Researcher: The starting design is an antibody Fv against an mRNA interferase from Bacillota, with each chain numbered sequentially.

Target: MVNKWEIYFCNLNPTQGSEQQGKRPVLVISNDAVNHVLPVSTVLPLSSVKAGHKVYPTEVFLSSKTSGLPKDSVAMCQQIRTLSHDRFENLVSTLQDVDLQDEIKEALRQYLEL

Starting design: VH: QVQLQESGPGLVKPSETLSLTCTVSGFTMEDSRLHWVRQAPGKGLEWLGVIIYVVKIHYNTPFTSRLTISVDTSKNQFSLKLSSVTAADTAVYYCARLRRYGTSHWGQGTLVTVSS VL: EIVLTQSPDFQSVTPKEKVTITCRASQSIDDWLHWYQQKPDQSPKLLIKHASRLQSGIPSRFSGSGSGTDFTLTINSLEAEDAATYYCQQSYSYPVTFGQGTKLEIK

Modelled complex:
């Protein structure tokens, strides 16, 4: 069962163009009422970054300590994607920091002009 | 609960180094933008600098030669050192977790007086 | 550096009246402008984020508007507890800057 704020590895292929591709960690951002009823969930892909990476307004930084991933990463609002639950592989962690959850919501709001 | 608390000497002599520590809890420092802000008595807020994700530091321009910000993640602390202080450095010093998008948590503030 | 200029510096107002405080940025900062309230001997408290979004737990009599260079904080029906100094703050770029403050007193 997929829940909001969970981090999974997912297979993002097939893709086209500049879309994020491959097996990548993703952060579930859809609400649980939808996650538990529909066979899909909406996610932000995570991309690893190096120390000193400039975090753009459409990105949110997650340390490896928080994400449970080997490297620091950014969640990319501009690569928002809805995925079938069949694409979800292993659960990595759950993002529990309420302030980071709020930062993700605000980055999405800015990106989508909501 | 997110908490930040400043500590250090309340009195510093002119020409010496002002040294403060902020002890934090309830969040991961490695995901945080951690700021020092001061307020001289009766004056406005003055931003001093930030340490970002325990790696990147920005200082306010007037302070680049005197100010050092550092972090010790094992102790949940980040620190400020301001060298060669004068009476103009007398202020209440705040540490803060300021999010890019406006969410903020502030320490209680600590008064530091620079006097002979 | 981005300079934020508030107006007025000081205002004495009657309870229940509408109060308007302005903040002007020296360059466009889109909506990356936030408003803080500071009461005597207290830390600043976030009221409004992103120009117009009310922070959780803040009374609805507070509102914000604007984008680009001109921003406004409004208190629709002033209460006695609203006596404080108000600061705008930009998060568009480093260095972070604050307005000089607007001190609000109740008559």
């Amino acid at each position: 069962m997929v829940n909001k704020w969970e981090i999974y590895f997912c297979n993002l292929n097939p893709t086209q163009g500049s879309e994020q591709q491959g097996k990548r960690p993703v952060l579930v951002i859809s609400n649980d009422a939808v996650n538990h009823v529909l066979p899909v969930s909406t996610v932000l892909p995570l991309s690893s970054v190096k120390a000193g990476h400039k975090v753009y307004p459409t990105e949110v930084f997650l340390s490896s300590k928080t994400s449970g991933l080997p490297k620091d990463s950014v969640a990319m609002c501009q690569q928002i994607r809805t995925l079938s639950h069949d694409r979800f592989e292993n659960l990595v962690s759950t993002l529990q920091d309420v302030d980071l959850q709020d930062e993700i919501k605000e980055a999405l709001r800015q990106y989508l002009e909501l | 609960q997110v908490q930040l608390q400043e500590s250090g000497p309340g009195l510093v002599k002119p020409s010496e180094t002002l040294s403060l520590t902020c002890t934090v809890s309830g969040f991961t420092m490695e995901d945080s933008r951690l700021h020092w802000v001061r307020q001289a008595p009766g004056k406005g807020l003055e931003w001093l600098g930030v340490i970002i994700y325990v790696v990147k530091i920005h200082y306010n321009t007037p302070f680049t030669s005197r100010l050092t910000i550092s972090v010790d993640t094992s102790k949940n602390q980040f620190s400020l050192k301001l060298s060669s202080v004068t009476a103009a450095d007398t202020a209440v010093y705040y540490c803060a977790r300021l999010r890019r998008y406006g969410t903020s948590h502030w320490g209680q503030g600590t008064l530091v007086t620079v006097s002979s | 550096e981005i300079v934020l200029t508030q107006s007025p510096d000081f205002q004495s107002v009657t309870p229940k009246e509408k109060v308007t405080i302005t903040c002007r940025a020296s360059q466009s900062i889109d909506d990356w402008l936030h408003w803080y309230q500071q009461k005597p001997d207290q830390s600043p408290k976030l009221l409004i984020k992103h120009a117009s979004r009310l922070q959780s737990g803040i009374p609805s009599r507070f509102s914000g508007s604007g984008s680009g260079t001109d921003f406004t904080l409004t208190i629709n029906s002033l209460e006695a507890e609203d006596a404080a100094t108000y600061y705008c703050q930009q998060s568009y770029s480093y260095p972070v800057t604050f307005g000089q403050g607007t001190k609000l007193e109740i008559k």

How does it sit?

Modeller: All structures and outcomes here are predictions, with no measured affinities behind them. Heavy-chain Arg97 forms salt bridges with target Asp97 and Asp99, and heavy-chain Arg99 with target Glu103, on a helix where heavy-chain Tyr101 also rests. Heavy-chain Glu30 pairs with target Lys65, Asp31 of the same loop hydrogen-bonds to target Ser63 and Thr66, and heavy-chain Tyr53 lies against target Phe61. The light chain meets target Glu106, Arg109 and Gln110.

Researcher: What happens with heavy-chain phenylalanine 27 to methionine in CDR-H1, together with arginine 97 to tyrosine in CDR-H3?

Modeller: That mutant ranks far worse than the start. Phe27 only grazes target Asp97, whereas Arg97 pairs with two aspartates, whose charge tyrosine cannot balance. That may be the larger loss, but the edits come together and no reliable pose emerges.

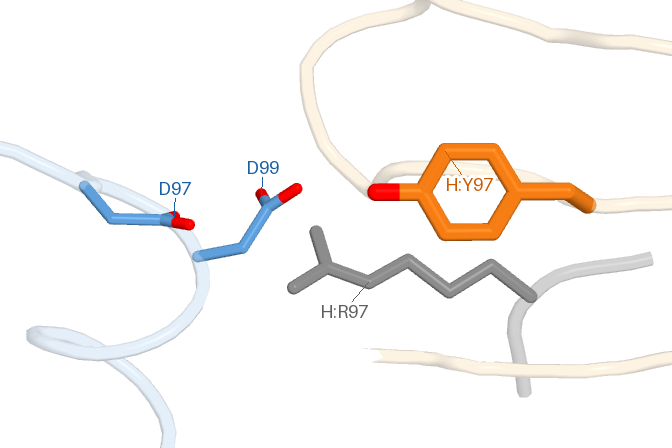
Heavy-chain arginine 97 to tyrosine near target Asp97 and Asp99, with the old side chain gray, the new one orange and target residues blue. These views use one predicted model apiece and draw its polar contacts as dashes; the text follows the consensus of the predictions, so the two can differ.

Researcher: And heavy-chain arginine 97 to aspartate alone?

Modeller: It is predicted to bind far worse. Its placement is uncertain, but an acid facing target Asp97 and Asp99 would probably turn attraction into repulsion.

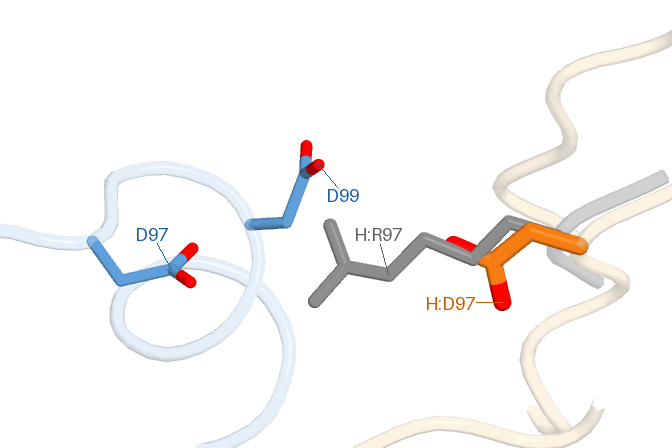
Heavy-chain arginine 97 to aspartate, with target Asp97 and Asp99.

Researcher: What about heavy-chain aspartate 31 to tryptophan, in CDR-H1?

Modeller: This ranks far worse. Aspartate fits against target Leu62, Ser63 and Leu100, hydrogen-bonding to Thr66 and to both the backbone and side chain of Ser63. The mutant has no dependable pose; a bulky indole probably cannot reproduce that compact polar network.

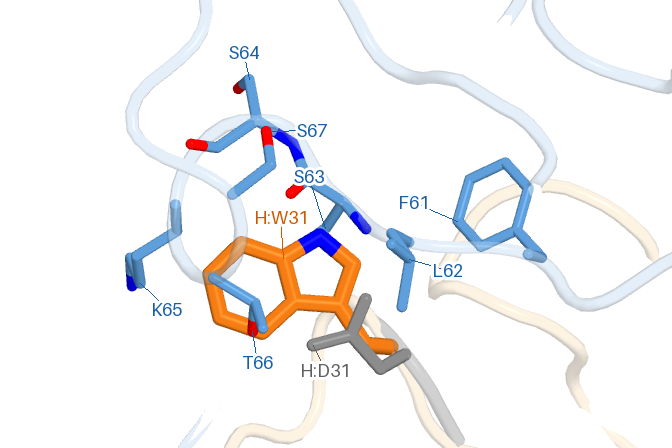
Heavy-chain aspartate 31 to tryptophan, overlaid on the earlier pose beside target residues Phe61 through Ser67.

Researcher: How about heavy-chain glutamate 30 to arginine, in CDR-H1, plus arginine 97 to asparagine?

Modeller: Predicted binding is far worse. The edits remove the salt-bridge partners of target Lys65, Asp97 and Asp99. The mutant cannot be placed reliably, and either edit could be responsible.

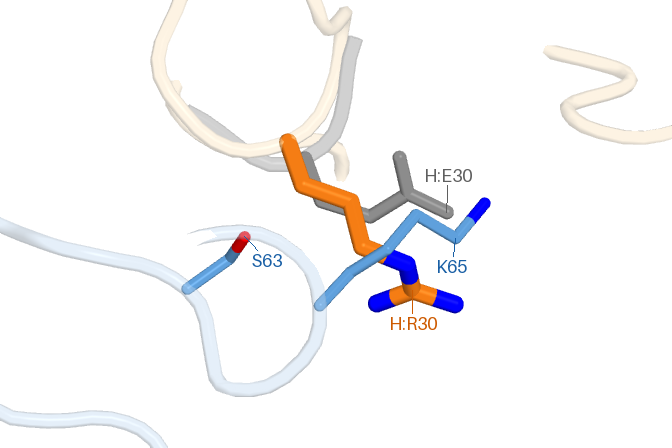
Heavy-chain glutamate 30 to arginine, overlaid on the earlier pose beside target Ser63 and Lys65.

Researcher: What does heavy-chain glutamate 30 to arginine do by itself?

Modeller: It also ranks far worse, even with heavy-chain Arg97 intact. The new contacts are unresolved, but replacing the partner of target Lys65 with another positive charge is a likely cause.

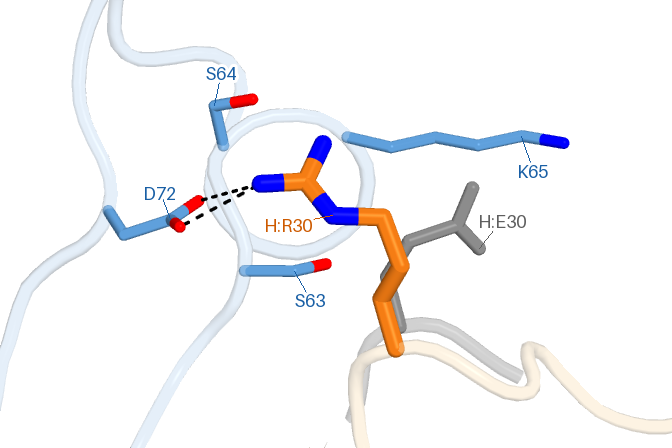
Heavy-chain glutamate 30 to arginine, with target Ser63, Ser64, Lys65 and Asp72.

Researcher: And heavy-chain threonine 103 to isoleucine, in CDR-H3?

Modeller: That is predicted to bind worse. Threonine only brushes target Asp99 and the mutant has no settled pose, so contacts explain little. A hydrophobic side chain may suit this acidic neighbourhood poorly.

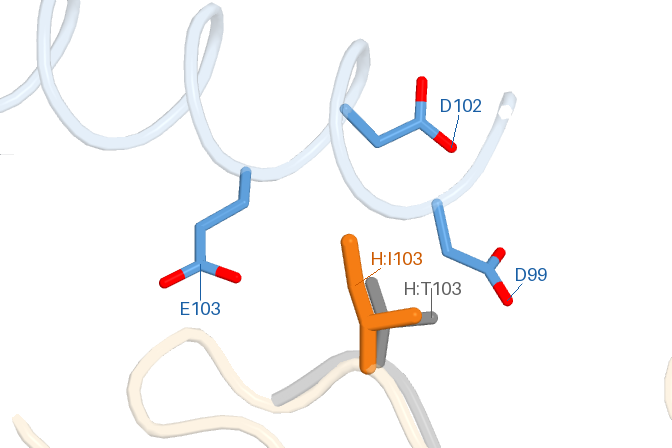
Heavy-chain threonine 103 to isoleucine, overlaid on the earlier pose beside target Asp99, Asp102 and Glu103.

Researcher: What about heavy-chain arginine 99 to glycine, in the same loop?

Modeller: It ranks far better and becomes the running best. Arginine lies against target Asp99 and Leu100 and forms a salt bridge with Glu103, which glycine hardly reaches. In exchange, the backbones of heavy-chain Arg100 and Tyr101 gain hydrogen bonds to target Glu103, and heavy-chain Thr103 settles against target Asp99. Removing the side chain seems to let the loop seat more closely, which can outweigh a salt bridge.

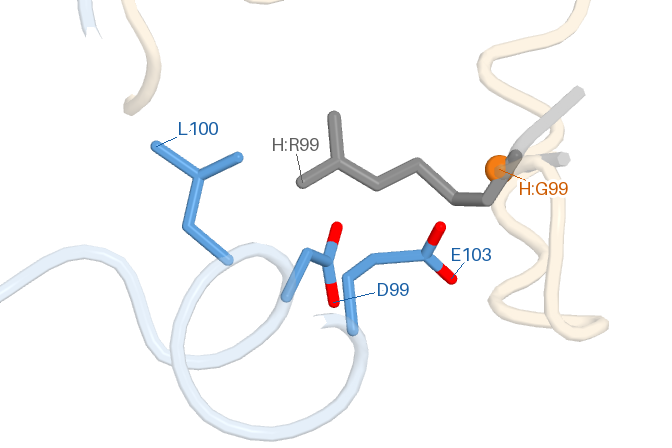
Heavy-chain arginine 99 to glycine, with target Asp99, Leu100 and Glu103.

Researcher: With Gly99 carried forward, how does heavy-chain glutamate 30 to tyrosine fare?

Modeller: It ranks worse than the running best. Tyrosine still leans on target Lys65 but loses the salt bridge. Heavy-chain Thr28 loses a hydrogen bond to target Thr66, and heavy-chain Asp31 comes near the like-charged target Asp97. A new bond from light-chain Arg53 to the backbone of target Leu114 apparently does not compensate.

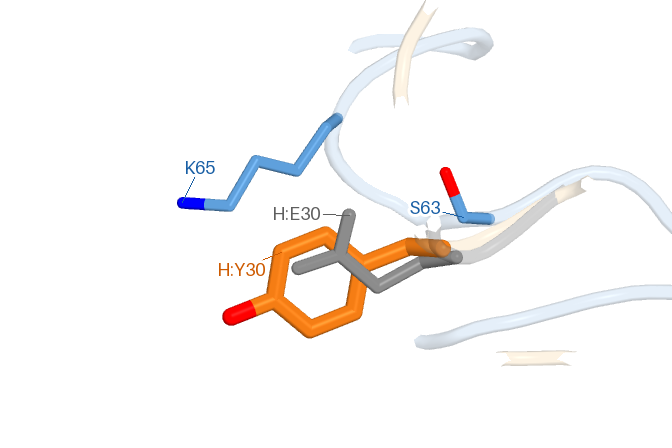
Heavy-chain glutamate 30 to tyrosine, with target Ser63 and Lys65.

Researcher: And heavy-chain glutamate 30 to aspartate?

Modeller: This mutant is predicted to bind worse. The salt bridge to target Lys65 survives, but heavy-chain Thr28 loses its hold on target Lys65 and Thr66. Heavy-chain Asp31 gains contact with target Phe61 while nearing the negative charge of target Asp97. The shorter acid may shift the loop, suggesting that reach matters as well as charge.

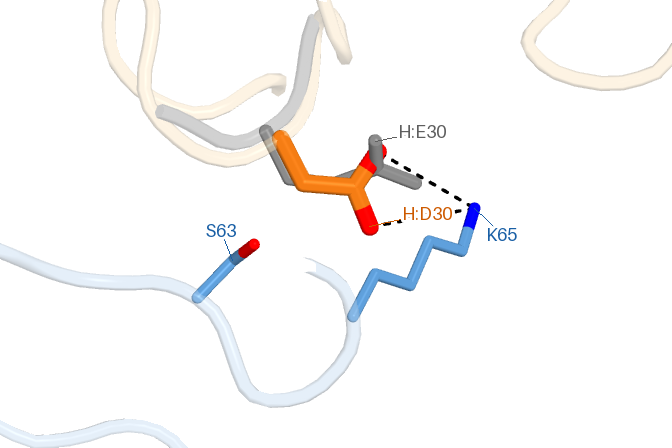
Heavy-chain glutamate 30 to aspartate, with target Ser63 and Lys65.

Researcher: What happens with heavy-chain glycine 99 to lysine?

Modeller: It ranks far worse. Lysine could in principle pair with target Glu103, yet no trustworthy pose results. Like arginine here, it probably takes up room the loop needs to approach the helix.

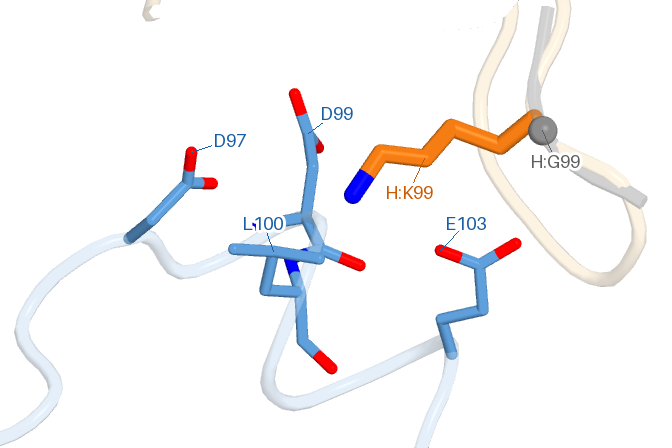
Heavy-chain glycine 99 to lysine, with target Asp97, Asp99, Leu100 and Glu103.

Researcher: How about heavy-chain threonine 103 to aspartate?

Modeller: The prediction is far worse binding. In the running best, threonine rests on target Asp99 and Glu103 and hydrogen-bonds to the latter. Aspartate's position is uncertain, but it would replace a hydrogen-bond donor with a charge those acids should repel.

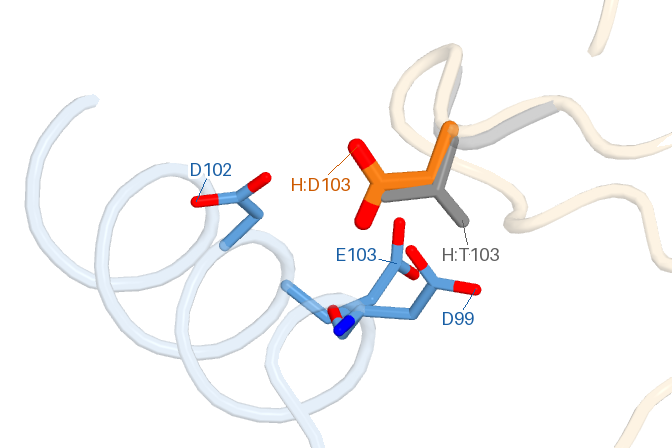
Heavy-chain threonine 103 to aspartate, overlaid on the earlier pose beside target Asp99, Asp102 and Glu103.

Researcher: And heavy-chain tyrosine 53 to serine, in CDR-H2?

Modeller: That ranks far worse. The ring covers target Val55 and Phe61, a hydrophobic patch that serine is probably too small and polar to cover. The mutant gives no firm pose to confirm this.

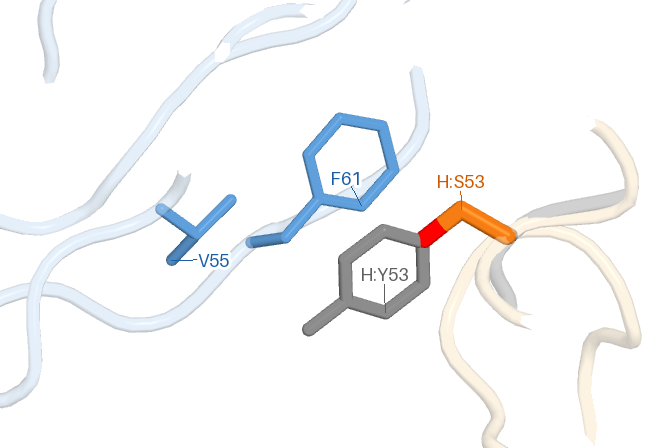
Heavy-chain tyrosine 53 to serine, overlaid on the earlier pose beside target Val55 and Phe61.

Researcher: What about heavy-chain glutamate 30 to aspartate combined with arginine 97 to serine?

Modeller: Together they are predicted to bind far worse, and the pose is unresolved. Asp30 alone costs less, so the further drop points to Ser97, which cannot form salt bridges with target Asp97 and Asp99.

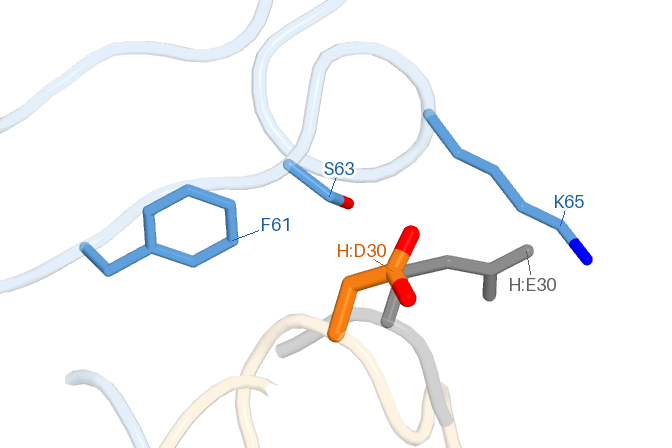
Heavy-chain glutamate 30 to aspartate, with target Phe61, Ser63 and Lys65.

Researcher: How does light-chain tryptophan 32 to phenylalanine fare, in CDR-L1?

Modeller: It ranks better and is kept in the running best. Tryptophan by now only skims target Gln110, while the smaller ring sits against it. Heavy-chain Arg100 gains contact with target Pro57, and the backbone of heavy-chain Gly102 bonds to target Glu103. Light-chain Lys49, in the framework, switches its salt bridge from target Glu106 to Asp102. The smaller aromatic may help both chains settle.

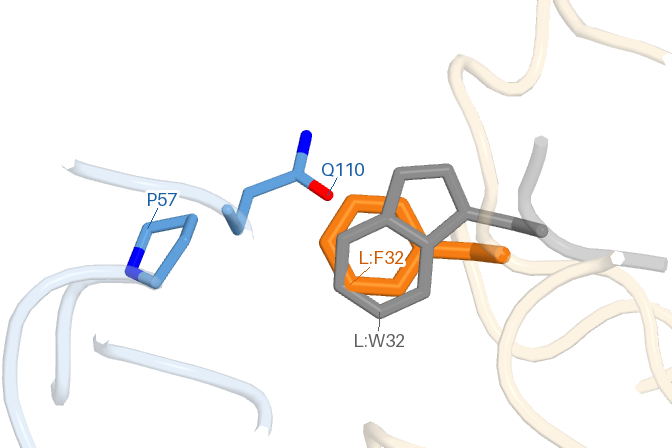
Light-chain tryptophan 32 to phenylalanine, with target Pro57 and Gln110.

Researcher: And heavy-chain valine 55 to glutamate, in CDR-H2, with light-chain aspartate 31 to lysine, in CDR-L1?

Modeller: This mutant is predicted to bind better, so both edits join the running best. Valine only grazes target Gly52; glutamate hydrogen-bonds to that residue's backbone and rests on target Ala51. Light-chain position 31 scarcely meets target Gln110 before or after, though light-chain Asp30 gains a hydrogen bond to it. Either edit, or both, could account for the gain.

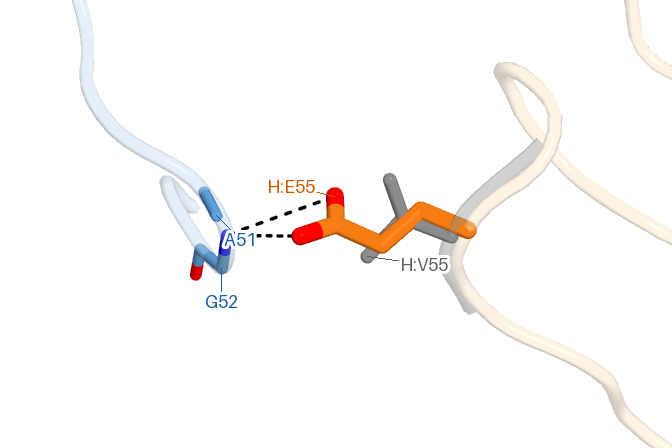
Heavy-chain valine 55 to glutamate, with target Ala51 and Gly52.

Researcher: What about light-chain phenylalanine 32 to threonine?

Modeller: It ranks far worse. Phenylalanine now touches target Pro57 and Gln110 only lightly, and threonine makes no lasting contact. Heavy-chain Tyr101 gains a hydrogen bond to target Gln110, but heavy-chain Arg100 loses its bonds to the backbone of target Val55 and Tyr56, and heavy-chain Gly102 its bond to target Glu103. The ring may therefore serve mainly to support CDR-H3.

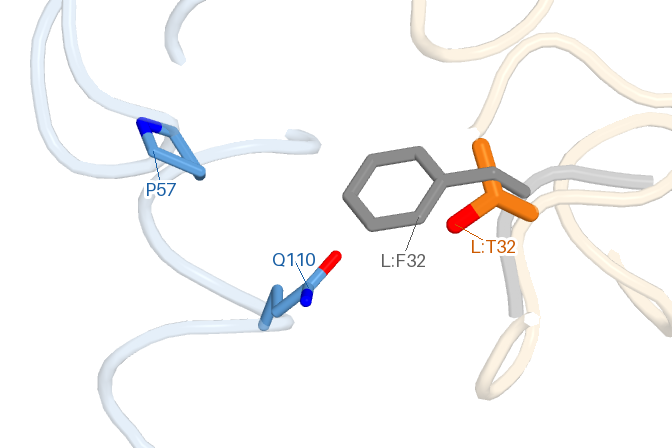
Light-chain phenylalanine 32 to threonine, with target Pro57 and Gln110.

Researcher: And heavy-chain glycine 99 to serine with tyrosine 101 to proline?

Modeller: Binding is predicted to be far worse. Tyr101 lies along target Glu103, Glu106, Ala107 and Gln110, bonding to the backbone of target Pro57 and, through its own backbone, to Glu103. Proline, which lacks both the aromatic ring and a backbone NH, keeps only the Glu106 contact. Serine presses on target Glu103 and heavy-chain Arg33 gains a salt bridge there, but heavy-chain Arg100 lets go of target Val55, Tyr56 and Pro57. Proline is a plausible cause, although neither edit is isolated.

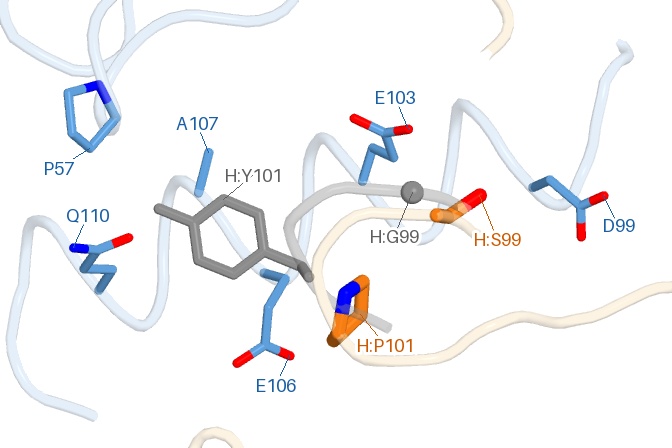
Heavy-chain tyrosine 101 to proline and glycine 99 to serine, with target Pro57, Asp99, Glu103, Glu106, Ala107 and Gln110.

Researcher: Which design ranks best overall?

Modeller: The one carrying heavy-chain Glu55 and Gly99 with light-chain Lys31 and Phe32. It ranks far better than the start, and its interface is predicted with confidence.

Its sequence: VH: QVQLQESGPGLVKPSETLSLTCTVSGFTMEDSRLHWVRQAPGKGLEWLGVIIYVEKIHYNTPFTSRLTISVDTSKNQFSLKLSSVTAADTAVYYCARLGRYGTSHWGQGTLVTVSS VL: EIVLTQSPDFQSVTPKEKVTITCRASQSIDKFLHWYQQKPDQSPKLLIKHASRLQSGIPSRFSGSGSGTDFTLTINSLEAEDAATYYCQQSYSYPVTFGQGTKLEIK

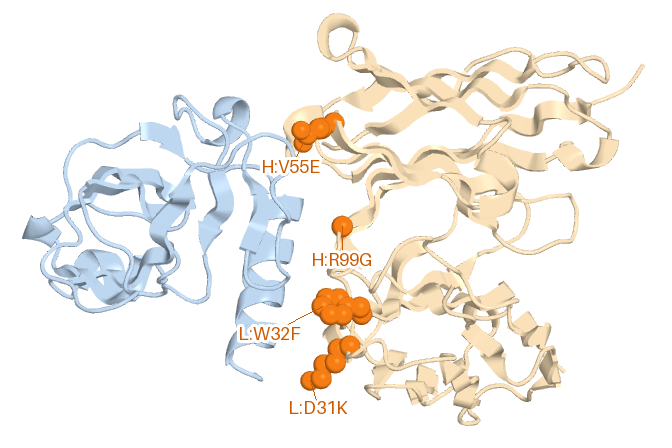
The whole final complex, with the target pale blue, the binder pale orange and side chains that differ from the start as orange spheres.

Researcher: What does this target want from a binder?

Modeller: The predictions favor a CDR-H3 lying close against the acidic helix. On the heavy chain, that means arginine at 97 for target Asp97 and Asp99, and glycine at 99, apparently so the loop's backbone can bond to target Glu103. Heavy-chain Tyr101 covers the helix, Thr103 offers it a neutral hydroxyl, and Arg100 holds the target loop from Val55 to Pro57.

Elsewhere on the heavy chain, they favor glutamate at 30 near target Lys65, a compact aspartate at 31 for target Ser63 and Thr66, and an aromatic ring at 53 over target Val55 and Phe61. At light-chain 32, phenylalanine ranks above tryptophan and far above threonine. Heavy-chain Glu55 and light-chain Lys31 are supported only as a pair.

They disfavor acids at heavy-chain 97 or 103, a positive charge at heavy-chain 30, bulk at heavy-chain 31, and loss of the interface's aromatic rings. They also disfavor long basic side chains at heavy-chain 99, however well the charges appear to match.